Designing a minibinder against a Knr4/Smi1-like protein

The target is a Knr4/Smi1-like domain-containing protein from Streptomycetaceae: MDWRELILGLLPEAELAGPADGADLAGVERVLGQPLPGDLASLLRVCDGVAGRHGTDVVWSARRIARENAELRGTPEFASLYMPFEPLMFFGDNGGGDLFGVVRVPERSDVFVWDHESDGRSWAAGGLEDYLRRALPAAGDWYRY

The starting binder has 63 residues: MEGKIVKIYSPNKDIEVKILKKISDRLYRVEEDGRIGILYVKDPNEIKESEDLKPSGSLMLER

Predicted structure:
Amino acid sequence: MDWRELILGLLPEAELAGPADGADLAGVERVLGQPLPGDLASLLRVCDGVAGRHGTDVVWSARRIARENAELRGTPEFASLYMPFEPLMFFGDNGGGDLFGVVRVPERSDVFVWDHESDGRSWAAGGLEDYLRRALPAAGDWYRY
Amino acid sequence: MEGKIVKIYSPNKDIEVKILKKISDRLYRVEEDGRIGILYVKDPNEIKESEDLKPSGSLMLER
Repeated sequence: MDWRELILGLLPEAELAGPADGADLAGVERVLGQPLPGDLASLLRVCDGVAGRHGTDVVWSARRIARENAELRGTPEFASLYMPFEPLMFFGDNGGGDLFGVVRVPERSDVFVWDHESDGRSWAAGGLEDYLRRALPAAGDWYRY
Repeated sequence: MEGKIVKIYSPNKDIEVKILKKISDRLYRVEEDGRIGILYVKDPNEIKESEDLKPSGSLMLER
């Protein structure tokens, strides 16, 4: 997969960061106890984060993936507010508080969205490529329909 | 276990699911309000042994 060609073909103004540091990639599994999906790892090796329309972080950097998931899973106050997060490894957002994650328990490649207002977790895309094809060209809440 | 209705602890509301199939000790295919989903249960003993316990779990609703 040529991730740069795909992303820029879907959204020419997308901003792609430089390649992820190998230490940052290894750090995700070390911190979270779950492997990065192979396609997400291969994307991050090309670009360590993808910003879409209006600077929305469609794909987070490896460092941010490790940090944000660790905070969601490990903050004691969240246990009184939300269901456990560990089945999902979040890797992107909609710019408004909702997060997109790949299923890690069970290990699947499909993408779910966490609705931060309702705590609902629902299917959003069949995989990373499908997620990019939906999220990058969209001008709204594409995952709600 | 199949057919059992379980209440999942959610801080904002109780969520009732109907167990459709056991995938593993911690994973179940379920139905919630007519929607099919996957239930992850953190402590498998809470779902097996007592109707008075609300298992700590995550509900993921499929397409």

The target site combines a helix and loop spanning A79 to P87, a loop bearing V105, P106 and R108, and strand residues including L88, F112, R121 and W123. Below, residues numbered up to 63 are the binder's, and higher ones are the target's. All structures and outcomes here are computed predictions, not assay measurements.

1. Problem: M60 rests against P87, L88, V103, F112 and R121, while L61 forms backbone hydrogen bonds with R121 and W123. What follows from M to W at position 60 and L to R at position 61? Solution: Predicted binding is far weaker than for the starting design, with no reliable pose. Tryptophan may be too bulky here, though either replacement could be responsible.

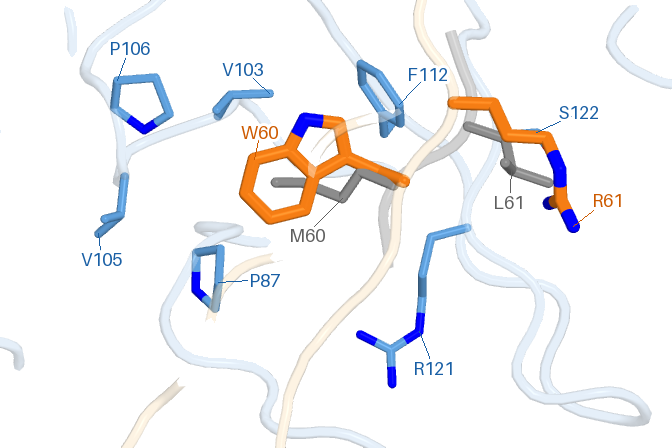
Replacements W60 and R61 near P87, F112 and R121, with old side chains gray, new ones orange and target residues blue. Dashes in these pictures mark polar contacts in a single prediction; some don't hold up in repeat predictions, and the text doesn't count them.

2. Problem: L27 touches V105 and P106, and L61 pairs with the target's strand. How does L to Q at both positions 27 and 61 fare? Solution: It scores far below the start. Both glutamines keep those contacts, but I38 loses P106. The leucines' hydrophobic character may matter.

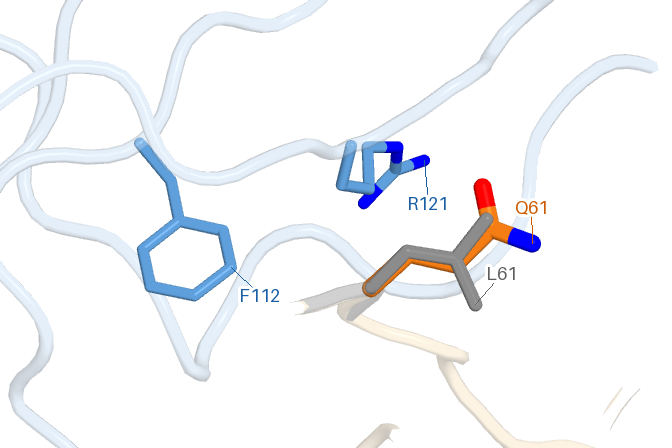
Replacement Q61 near F112 and R121.

3. Problem: S56 grazes P84, and L59 grazes M83 and R121. What about S to T at position 56 with L to E at position 59? Solution: The pair is expected to reduce affinity sharply, and no dependable complex emerges. Such faint original contacts do not explain the loss.

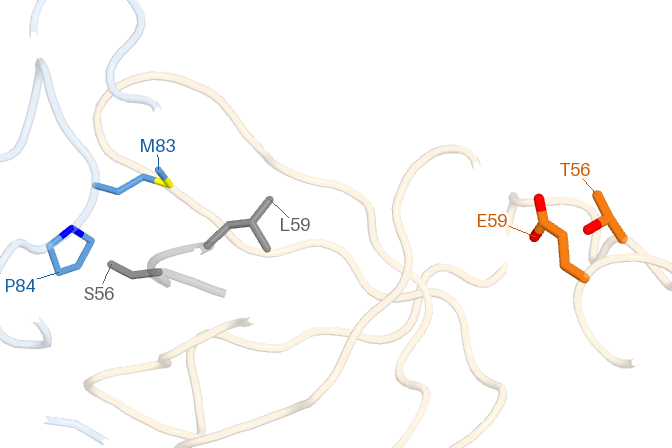
Replacements T56 and E59 overlaid on the earlier pose, near M83 and P84.

4. Problem: S58 hydrogen-bonds to the P84 backbone, while R63 lies against W123, near the like-charged R134. What comes of S to K at position 58 and R to F at position 63? Solution: They are predicted to weaken binding greatly, leaving the binder's placement uncertain. Lysine may be too long for position 58.

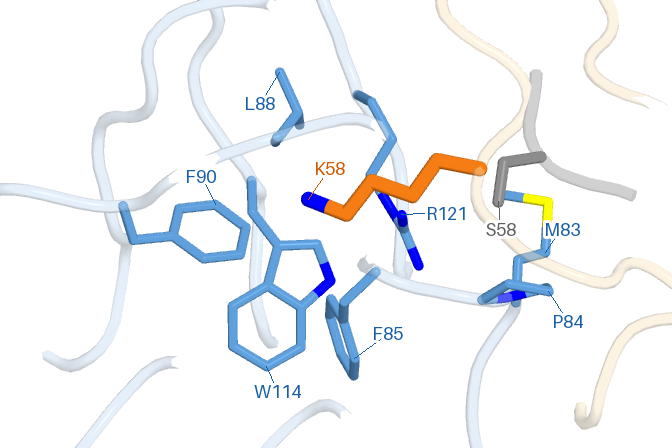
Replacement K58 overlaid on the earlier pose, near M83, P84 and R121.

5. Problem: Y9 brushes S80 and M83, and S58 bonds to P84. What happens with Y to L at position 9 and S to V at position 58? Solution: Predicted binding is essentially unchanged, so the start remains the best design so far. L9 has no lasting contact, V58 meets M83, P87 and R121, and M60 loses R121. New packing may offset the lost hydrogen bond.

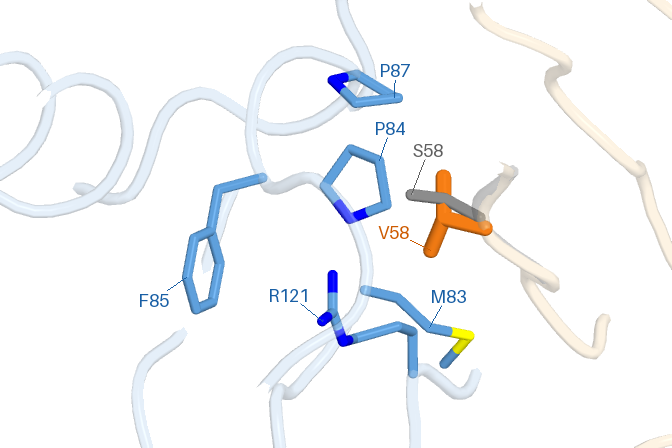
Replacement V58 near M83, P87 and R121.

6. Problem: N12 only just reaches L81, and I38 sits against P106. How do N to F at position 12 and I to L at position 38 perform? Solution: The pair is expected to enhance affinity, and both are carried forward. F12 lies against L81 and Y82, and L38 keeps P106, although L27 loses V105. Covering more nonpolar surface plausibly helps, but neither replacement is tested alone.

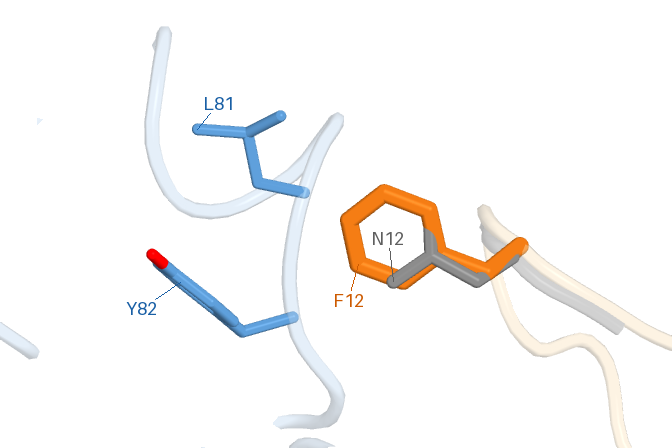
Replacement F12 near L81 and Y82.

7. Problem: In the binder's loops, K42 touches P84 and forms a salt bridge with E86, while P55 has no stable partner. What follows from K to R at position 42 and P to K at position 55? Solution: This scores above design 6, becoming the best design so far, and both replacements stay. R42 keeps the lysine's contacts, and K55 hydrogen-bonds to the L81 backbone. Y40 regains its packing and hydrogen bond with E86, P11 gains D119, and F12 loses Y82. The added polar bonds may account for the gain.

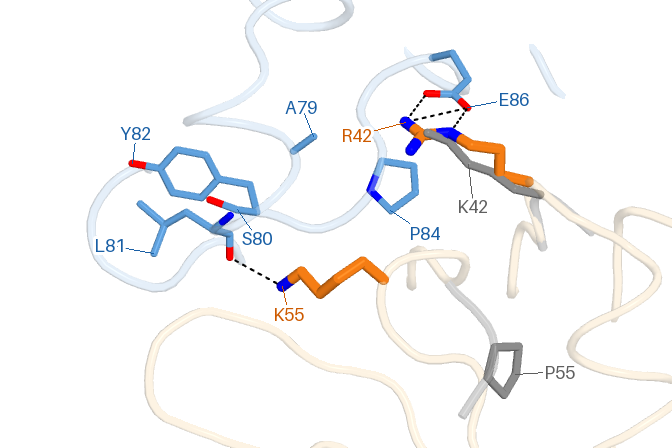
Replacements R42 and K55 near L81, P84 and E86.

8. Problem: L27 touches P106, while Y40 lies across P84, E86, P87 and V105 and hydrogen-bonds to E86. What about L to P at position 27 with Y to I at position 40? Solution: Predicted binding is weaker than for design 7. P27 keeps P106, but I40 reaches only P87 and V105. R26 picks up E86 and V105, and K55 meets S80, while L38 and R42 lose their contacts. Losing tyrosine and putting proline in a strand could both be costly.

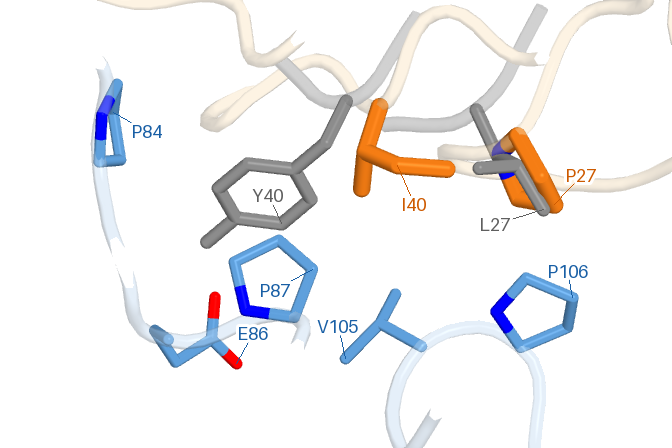
Replacements P27 and I40 near E86, P87, V105 and P106.

9. Problem: R42 touches P84 and pairs with E86, and E62 pairs with R108. What do R to W at position 42 and E to Y at position 62 bring? Solution: The design scores far below design 7. W42 touches E86 and Y62 touches F112 and W123, but both salt bridges vanish, along with Y40's hydrogen bond and L38's contact. Aromatic packing seems a poor substitute for complementary charges.

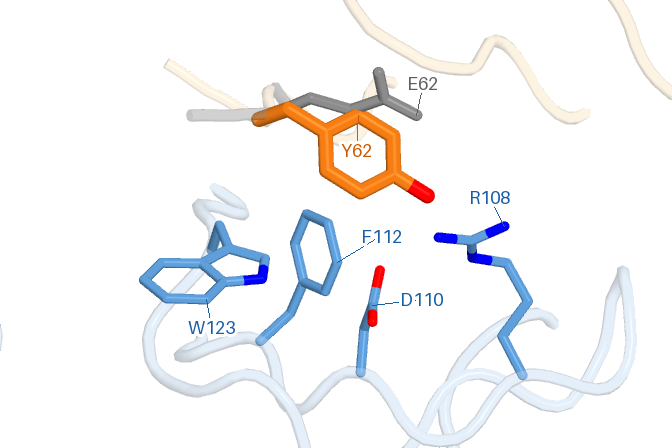
Replacement Y62 near R108, F112 and W123.

10. Problem: S10 contacts D119, and L38 contacts P106. How do S to N at position 10 and L to Y at position 38 compare? Solution: They are predicted to weaken binding relative to design 7. Yet N10 meets M83 and hydrogen-bonds to the S118 backbone, Y38 touches P106 and R108, and L27 regains V105. These contacts leave the decline unexplained.

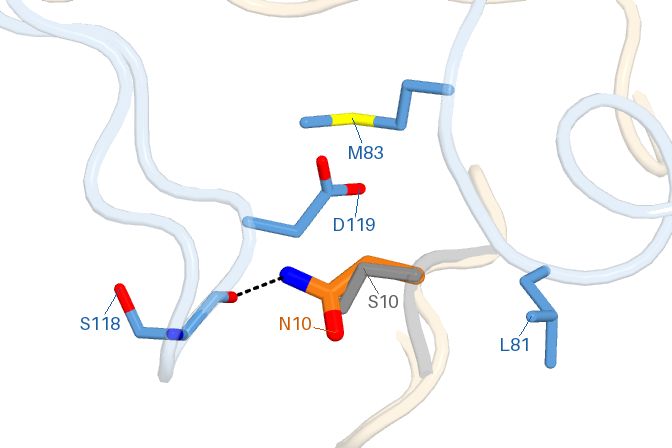
Replacement N10 near M83, S118 and D119.

11. Problem: Y40 spans both target loops, and L59 skims M83 and R121. What results from Y to R at position 40 and L to Q at position 59? Solution: Predicted binding is much weaker than for design 7, without a trustworthy pose. Arginine could complement E86 but probably cannot reproduce the ring's packing.

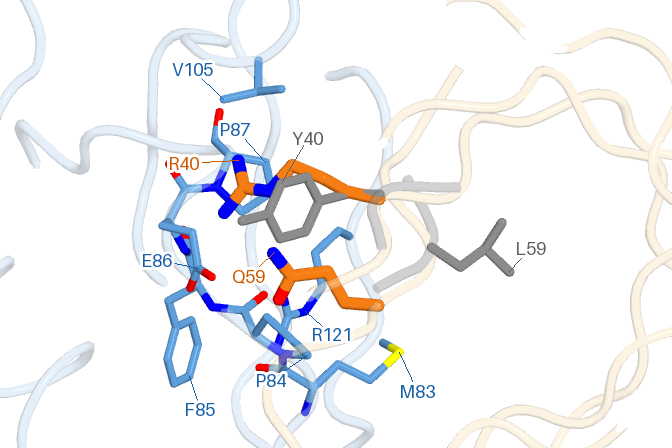
Replacements R40 and Q59 overlaid on the earlier pose, near M83, E86 and R121.

12. Problem: Y40 hydrogen-bonds to E86, and S58 now bonds to both P84 and R121. What about Y to F at position 40 with S to W at position 58? Solution: This scores far below design 7, and its placement is unresolved. The missing tyrosine hydroxyl, crowding by tryptophan, or both may be responsible.

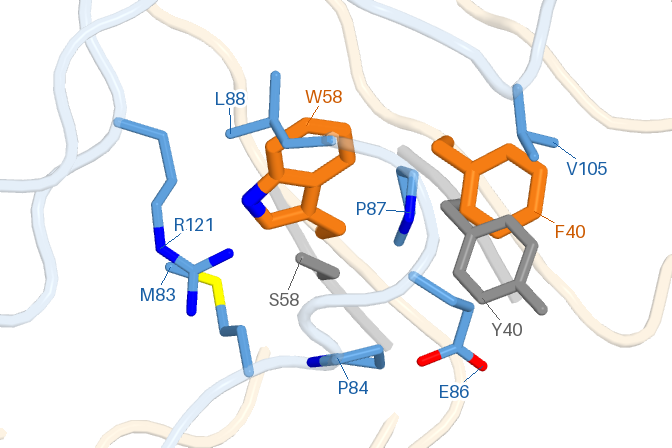
Replacements F40 and W58 near P84, E86 and R121.

13. Problem: L27 and Y40 together cover P84, E86, P87, V105 and P106. What follows from L to V at position 27 and Y to G at position 40? Solution: The pair is expected to reduce affinity greatly against design 7. No reliable pose appears, perhaps because the smaller residues leave a gap and glycine loosens the strand.

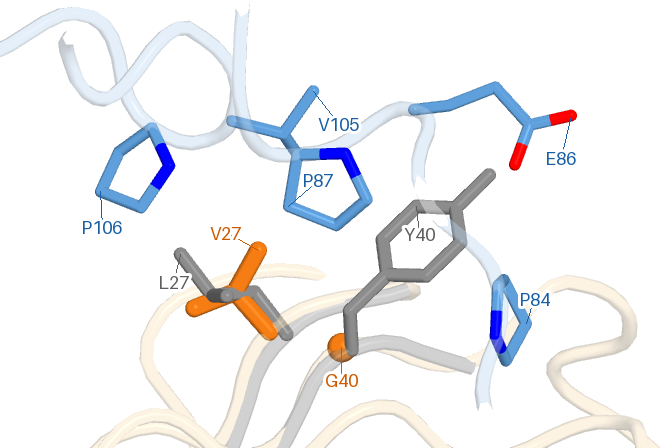
Replacements V27 and G40 near E86, V105 and P106.

14. Problem: P11 rests on L81, Y82 and D119, and M60 on P87, L88 and F112. How do P to M at position 11 and M to D at position 60 fare? Solution: Predicted binding is far weaker than for design 7, with no convincing complex. Burying aspartate's charge among nonpolar residues is a likely penalty.

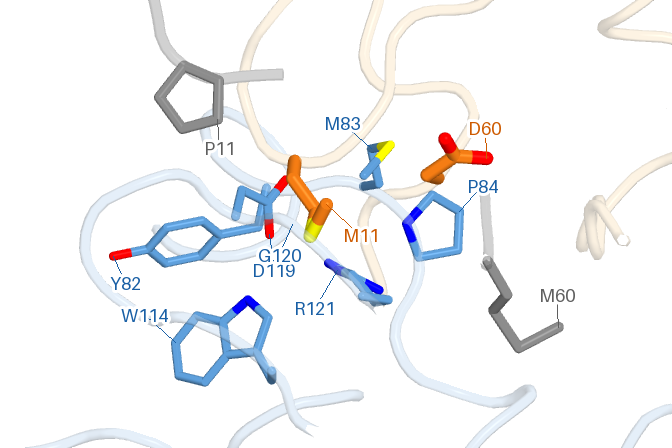
Replacements M11 and D60 overlaid on the earlier pose, near Y82, D119 and R121.

15. Problem: P11 sits against L81, Y82 and D119, while G57 grazes M83 and P84. What happens with P to G at position 11 and G to D at position 57? Solution: The result scores far below design 7. G11 merely brushes S80 and L81, and D57 adds no contact. L38 loses P106, Y40 loses P84, and K55 loses its hydrogen bond. A more flexible loop may unsettle the fit.

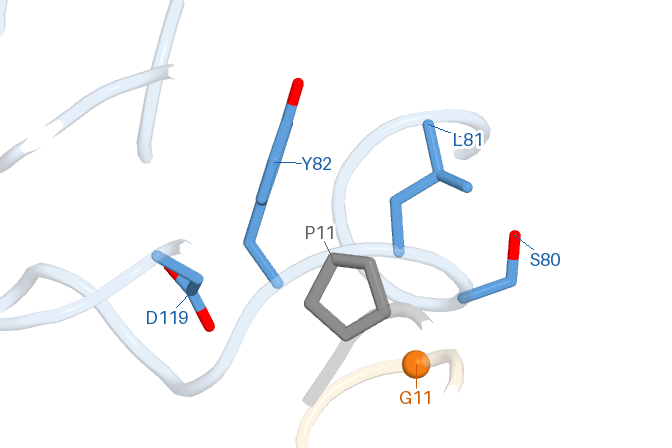
Replacement G11 near S80, L81, Y82 and D119.

16. Problem: I8 lightly touches M83, and Y40 bridges the target loops and bonds to E86. What comes of I to V at position 8 and Y to L at position 40? Solution: They are predicted to weaken binding greatly relative to design 7. V8 and L59 settle against M83, S58 meets P87, and R26 pairs with E86, but L40 touches only E86 and P87. The additions apparently cannot replace tyrosine's reach and hydrogen bond.

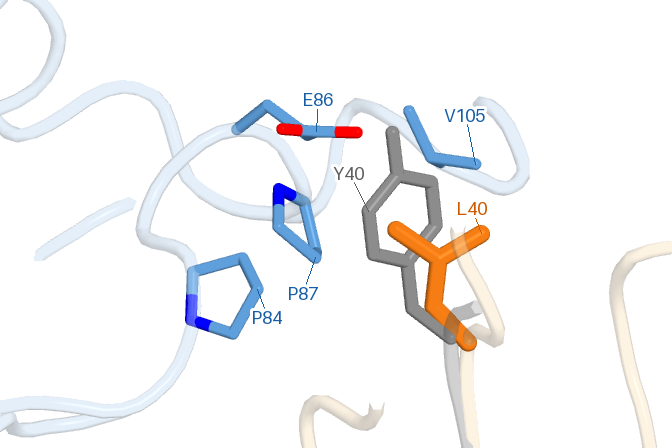
Replacement L40 near P84, E86, P87 and V105.

Design 7 is the best overall and scores far above the start, carrying F12, L38, R42 and K55: MEGKIVKIYSPFKDIEVKILKKISDRLYRVEEDGRIGLLYVRDPNEIKESEDLKKSGSLMLER

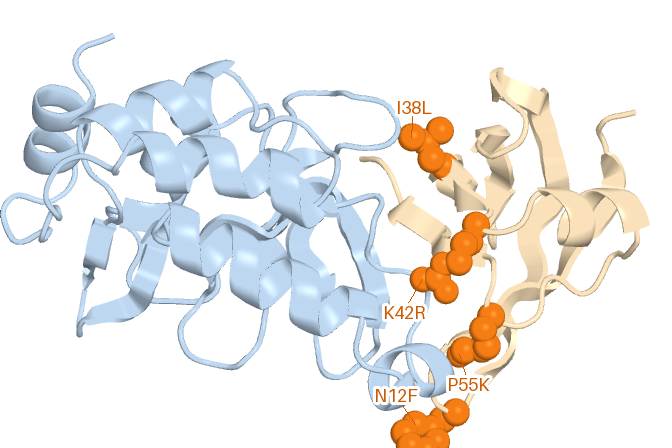
The final complex, with the target pale blue, the binder pale orange and side chains that differ from the start as orange spheres.

What does this target want from a binder? Because replacements come in pairs, preferences at single positions are inferences. The predictions favor a strand that pairs through the L61 backbone with R121 and W123, with a flexible hydrophobic residue at 60 against P87, L88 and F112, and a small residue at 58. They favor tyrosine at 40, whose ring spans the target loops while its hydroxyl can bond to E86, and complementary charges: positive at 42 for E86, negative at 62 for R108.

Around that core, the predictions favor leucines at 27 and 38 against P106, and proline at 11, phenylalanine at 12 and lysine at 55 near L81. They disfavor designs that replace Y40 or P11, put large side chains at 58, put tryptophan or aspartate at 60, make L59 or L61 polar, or trade the salt bridges for aromatic contacts.